Engineer: The target is a Toprim domain-containing protein from Archaea, and the binder is a nanobody; both chains are numbered sequentially.
Target sequence: MGHSNRSFPSNDRELLEAIDGWIEDVNMLDEGTVILVEGMKDTTALRTLGVVHPIVEVNKGRNMFDLVSDLRSEGCVNLVILTDWDRTGGIIASRIRKACSRLGVDYDLDRRRELSFLVGKWISCVESLPVFISHLDR
Starting nanobody: QVQLQESGGGLVQPGGSLRLSCAASGSTVGTNSVGWYRQAPGKQREPVAISDPGLPPTYAEPVKGRFTISRDNAQNKVYLQMNSLKPEDTAVYYCWLLDLETLKLSWGQGTQVTVSS
Every structure and every verdict on binding discussed here is computed, not measured in a laboratory.

Engineer: The first design makes one mutation in the binder's CDR2, T58W. What does T58 touch beforehand?

Analyst: T58 packs against R47 on a target helix and against G50 and V52 in the loop after it. With tryptophan there, the design is a much poorer predicted binder, so T58 stays. The model no longer settles on a dependable placement against the target. Tryptophan is far larger than threonine, and probably too big for this spot.

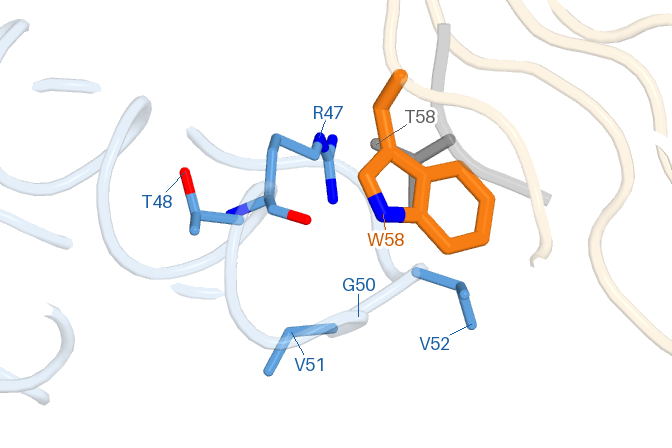
Close-up of T58W, with the old side chain in gray, the new one in orange and the target's R47, T48, G50, V51 and V52 in blue. Here and below, any dashes link polar atoms that lie close in one sampled model; some don't hold up in repeat predictions, and the text doesn't count them.

Engineer: The next design pairs I50M in CDR2 with L98W in CDR3. What do those two residues do?

Analyst: I50 packs on the target's R47 and V52, while L98 makes only slight contact with P54, I55 and V56. Together the mutations are computed to be strongly unfavorable, and neither is kept. The predicted pose becomes unreliable, so there are no new contacts to read. The added bulk of tryptophan may be a problem, but the pair can't tell us which mutation does the harm.

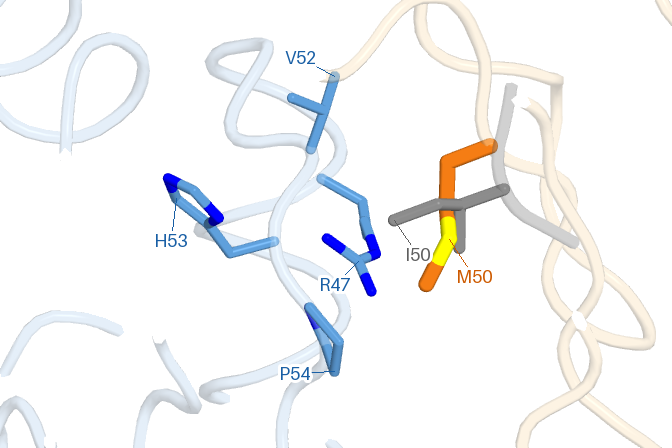
Close-up of I50M, with the target's R47, V52, H53 and P54.

Engineer: Now two charged positions change at once: D52S in CDR2 and K104R in CDR3.

Analyst: Each begins with a salt bridge, D52 to the target's R47 and K104 to its E74, in a loop. Predicted affinity falls steeply, and the best design so far is still the starting one. Again the model finds no trustworthy pose. Serine has no charge to offer R47, whereas arginine keeps lysine's positive charge, so D52S is the likelier culprit. That remains an inference, since the two were not separated.

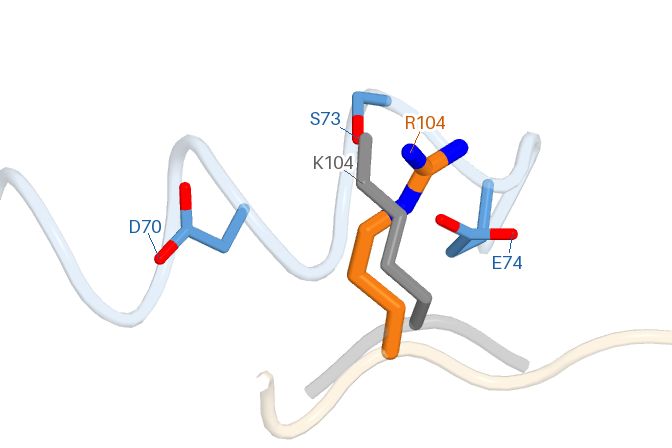
K104R laid onto the earlier design's pose, with the target's D70, S73 and E74.

Engineer: What about L55I alone, in CDR2? It keeps the side chain aliphatic and only changes its shape.

Analyst: L55 packs on T44, on a target helix. The predicted binding is essentially unchanged, and the best design so far keeps leucine. Isoleucine packs on T43, T44 and R47, and the side chain of T58 gains a hydrogen bond to the backbone of R47. Against that, the hydrogen bond between the binder's Q44 and the target's D30 disappears. The gains and the loss may roughly cancel.

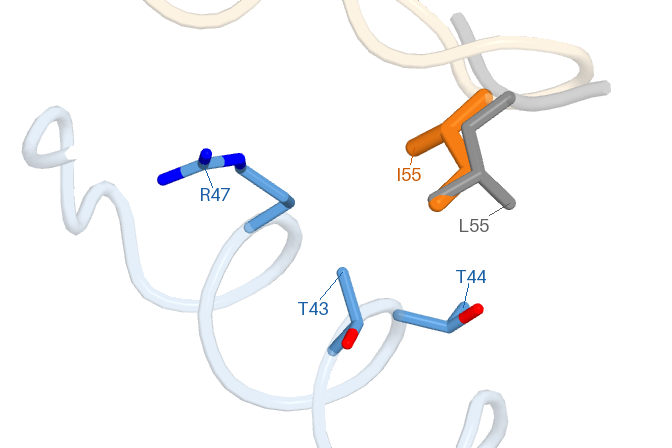
Close-up of L55I, with the target's T43, T44 and R47.

Engineer: The following design alters three leucines: L55A in CDR2, plus L103P and L105A in CDR3.

Analyst: L55 has its contact with T44. L103 packs on V56, R62, L67 and D70, and L105 just reaches E74. This triple change is expected to be a much weaker binder, and all three leucines remain. No credible arrangement at the interface survives. Two alanines remove greasy bulk and proline restricts the backbone, so any of the three could contribute.

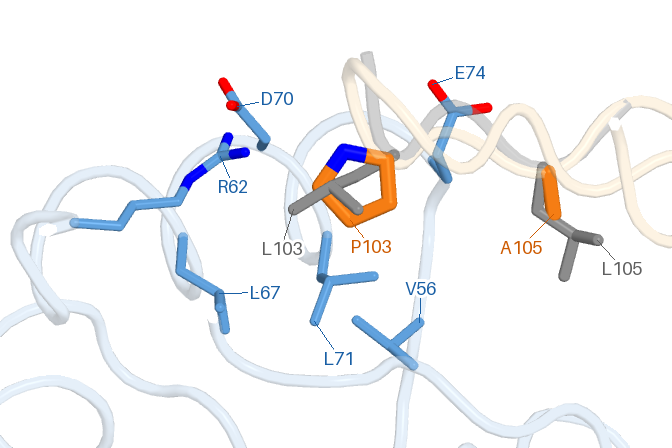
L103P and L105A laid onto the earlier design's pose, with the target's V56, R62, L67, D70, L71 and E74.

Engineer: Next come I50D in CDR2, and W96I and L105N in CDR3.

Analyst: I50 sits against R47 and V52, W96 packs on P54, and L105 lies at the edge of E74. The combination is predicted to diminish binding severely, so none of it is carried forward. The modelled pose can't be relied on. One plausible reason is that aspartate puts a charge where isoleucine met the hydrophobic V52, but the other two mutations may matter as much.

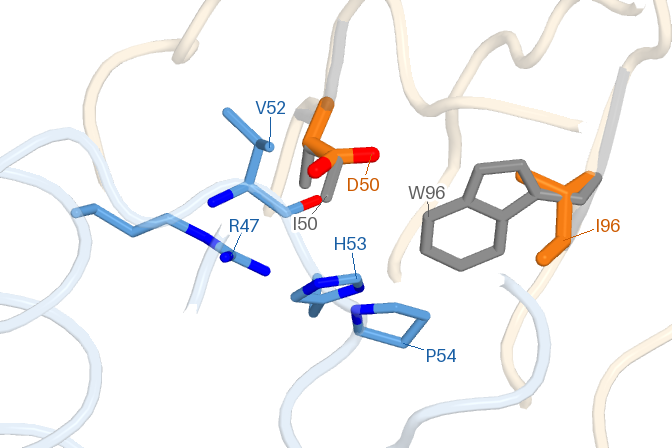
I50D and W96I laid onto the earlier design's pose, with the target's R47, V52, H53 and P54.

Engineer: Then I50F tests position 50 by itself, with a side chain that is still hydrophobic.

Analyst: The isoleucine it replaces has the same contacts, R47 and V52. Phenylalanine makes a far poorer predicted binder, and I50 is retained. The model loses its confident placement here too. Since hydrophobic character is preserved, the larger aromatic ring is the likely trouble.

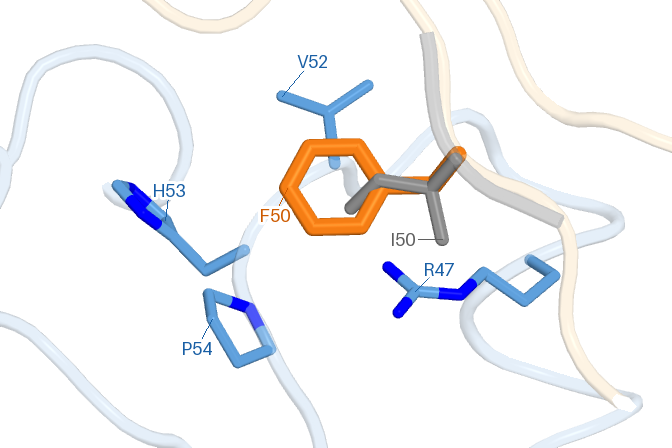
Close-up of I50F, with the target's R47, V52, H53 and P54.

Engineer: Position 58 returns with T58D. This time the new side chain is close to threonine in size, but charged.

Analyst: T58 still packs on R47, G50 and V52. The mutation is computed to be highly unfavorable, and threonine stays. No firm pose emerges, even though R47 carries the opposite charge. Perhaps a charge is poorly placed so near V52. Taken with T58W, this suggests a side chain that is both small and uncharged.

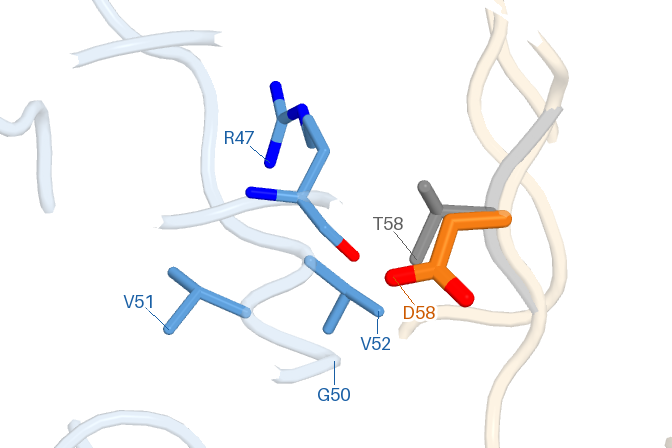
Close-up of T58D, with the target's R47, G50, V51 and V52.

Engineer: W96L and K104R, both in CDR3, come next as a pair.

Analyst: W96 packs on P54, and K104 packs on E74 and forms a salt bridge with it. Predicted affinity rises, and both mutations are carried forward into a new best design so far. L96 still packs on P54, and R104 keeps the packing and the salt bridge. In addition, I50 now packs on P54, and T58's side chain hydrogen-bonds to the backbone of R47. The smaller leucine may let neighbors sit closer, but the gain belongs to the pair.

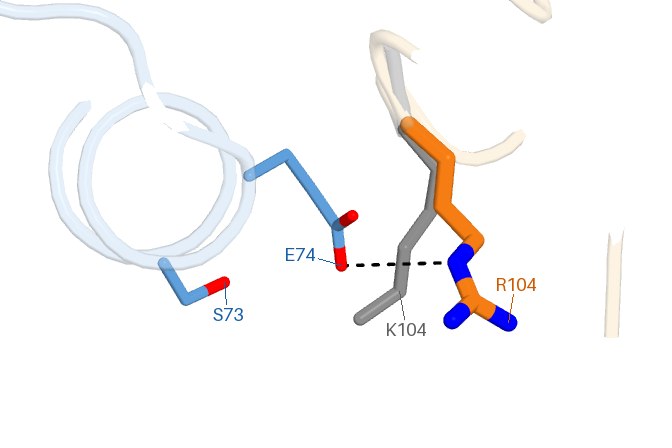
Close-up of K104R, with the target's S73 and E74.

Engineer: On that new background, D52G in CDR2 joins L103V and L105F in CDR3.

Analyst: D52 holds its salt bridge with R47. L103 packs on V56, R62, L67, D70 and L71, and L105 has slight contact with V34, P54 and E74. The design is expected to be a much weaker binder, and it is set aside. The model can't place it with confidence. Glycine has no side chain to pair with R47, which fits the drop, though the two CDR3 mutations may share the blame.

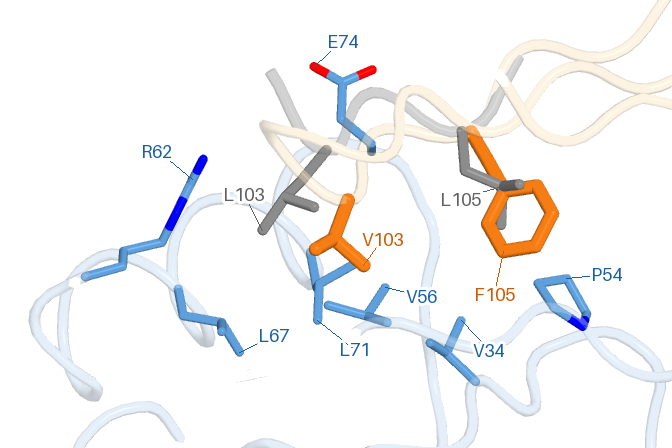
L103V and L105F laid onto the earlier design's pose, with the target's V34, P54, V56, R62, L67, L71 and E74.

Engineer: T102D is a single CDR3 mutation. Is there much for it to touch?

Analyst: Very little: T102 only grazes R62 and D70. Even so, the mutation is predicted to boost binding by a large margin, and D102 is carried forward. Its contacts are as slight as before, so they don't explain the gain. The new negative charge has a positive neighbor in R62 but a negative one in D70, which leaves the cause open.

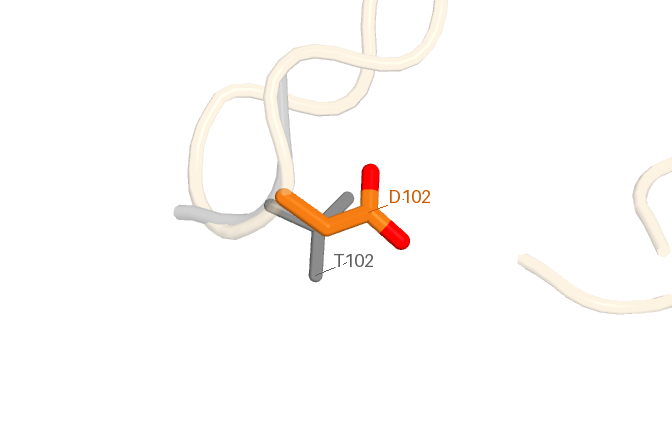
Close-up of T102D, where no target residue is near enough to be drawn.

Engineer: R104Y then replaces the arginine at position 104 with an aromatic residue.

Analyst: R104 packs on E74 and has the salt bridge with it. With tyrosine, predicted binding drops markedly, and the best design so far keeps R104. Tyrosine packs on the target's R72 instead, and the contact with E74 is gone. An uncharged side chain can't replace that salt bridge, which is the probable reason.

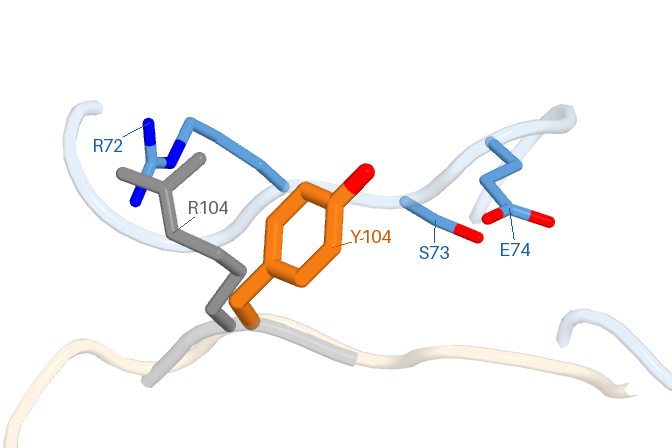
Close-up of R104Y, with the target's R72, S73 and E74.

Engineer: And L96W, which restores the starting residue at position 96 while D102 and R104 remain?

Analyst: L96 packs on P54, as the original tryptophan did. The reversal is a far poorer predicted binder, so leucine stays. No reliable pose is found. Tryptophan's bulk may not suit the present loop, although the starting design accommodated it, so the effect seems to depend on the surrounding residues.

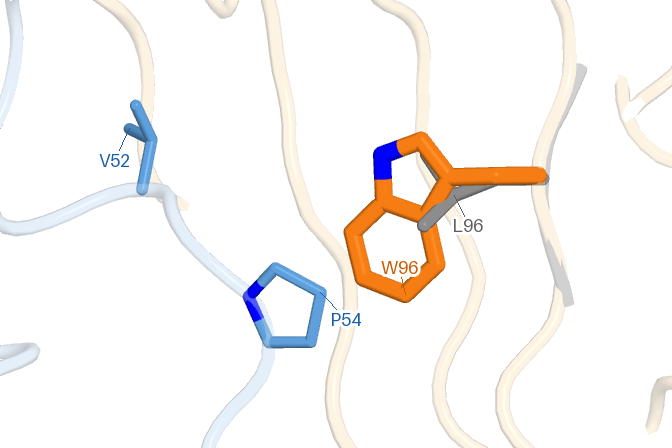
Close-up of L96W, with the target's V52 and P54.

Engineer: The next design combines G30S and S33T in CDR1 with L103R in CDR3.

Analyst: Neither CDR1 residue has a steady target contact, while L103 packs on V56, R62, L67, D70 and L71. The trio is a better predicted binder, and all three mutations are carried forward. R103's side chain hydrogen-bonds to the backbone of E57; the residue also packs on L67 and shares a backbone-to-backbone hydrogen bond with L71. T33 lightly touches R47, and S30 touches nothing steadily. Packing by L55 on T44, T58 on R47 and L96 on P54 is lost. Arginine's new polar contact may outweigh those losses, but the gain can't be assigned to one mutation.

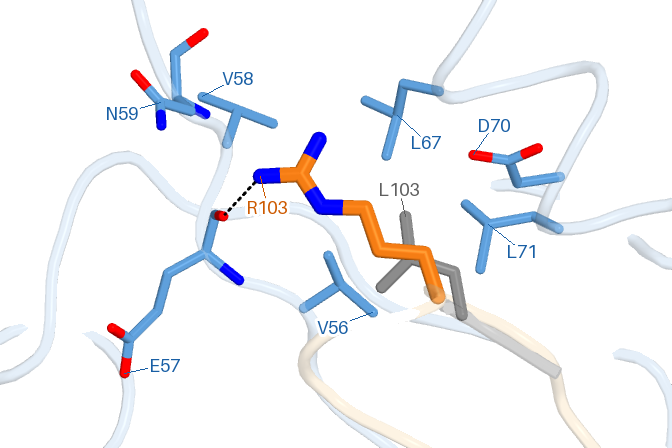
Close-up of L103R, with the target's V56, E57, V58, N59, L67, D70 and L71.

Engineer: P53A in CDR2 and L98V in CDR3 both trim a side chain.

Analyst: P53 makes marginal contact with M40, and L98 packs on V56. Together they are computed to be very unfavorable, and both original residues stay. The pose loses its reliability. Valine's shorter side chain may fill the space by V56 less well, but P53A could be responsible instead.

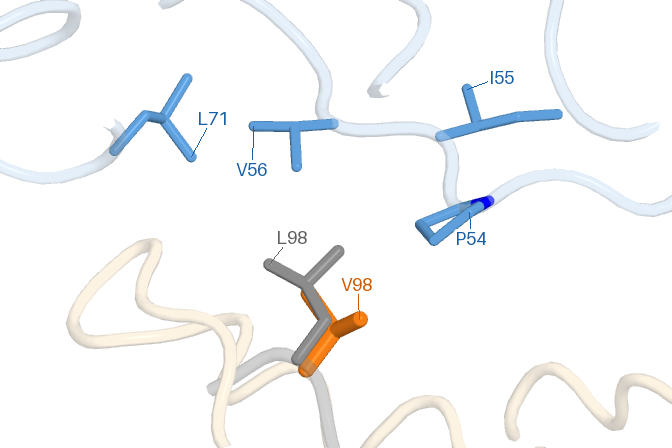
Close-up of L98V, with the target's P54, I55, V56 and L71.

Engineer: L105A changes just one CDR3 residue. How much does L105 contribute?

Analyst: It only skims V34, P54 and E74. Yet predicted affinity falls heavily with alanine, and L105 is kept. The model gives no dependable pose. Lost hydrophobic bulk is a reasonable guess, but such slight contacts don't account for so large a drop.

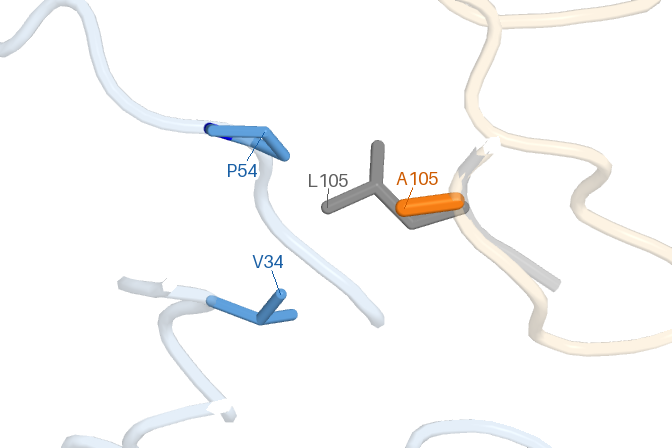
L105A laid onto the earlier design's pose, with the target's V34 and P54.

Engineer: Which design is the overall best, and how does it compare with the start?

Analyst: It is the one carrying G30S, S33T, W96L, T102D, L103R and K104R. It is a much better predicted binder than the start, with a confidently modelled interface.
Final nanobody: QVQLQESGGGLVQPGGSLRLSCAASGSTVSTNTVGWYRQAPGKQREPVAISDPGLPPTYAEPVKGRFTISRDNAQNKVYLQMNSLKPEDTAVYYCLLLDLEDRRLSWGQGTQVTVSS

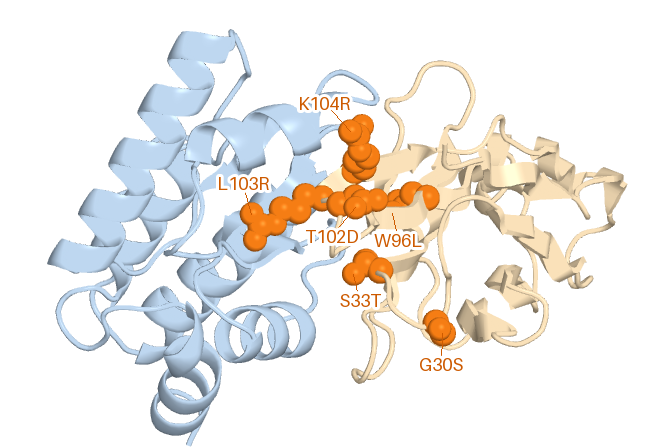
The whole final complex, with the target in pale blue, the binder in pale orange and the side chains that differ from the start as orange spheres.

Engineer: So what does this target want from a binder?

Analyst: The predictions favor a snug CDR2 against R47 and the loop from G50 to P54. Position 50 favors isoleucine; phenylalanine is too much there, and methionine and aspartate appear only in failed combinations. Position 58 favors small, uncharged threonine over tryptophan or aspartate. An acidic residue at 52 suits R47, though its loss was never tested alone. Position 55 accepts leucine or isoleucine.

In CDR3, a positive charge at 104 suits E74, and tyrosine is a poor substitute. Leucine is favored at 105 over alanine, and at 96 over tryptophan in the improved background. Leucine at 98 also looks worth keeping, though only paired mutations tested it. Aspartate at 102 is strongly favored for reasons the contacts don't show. Arginine at 103 can reach the backbone of E57, but its benefit is known only alongside the CDR1 mutations.

In the framework, Y37, R45, P47 and W107 pack on E31, V52 or H53 in the final model; none was varied, so their importance is untested. Overall, the predictions advise against oversized side chains in CDR2, and against giving up the charges that face R47 and E74.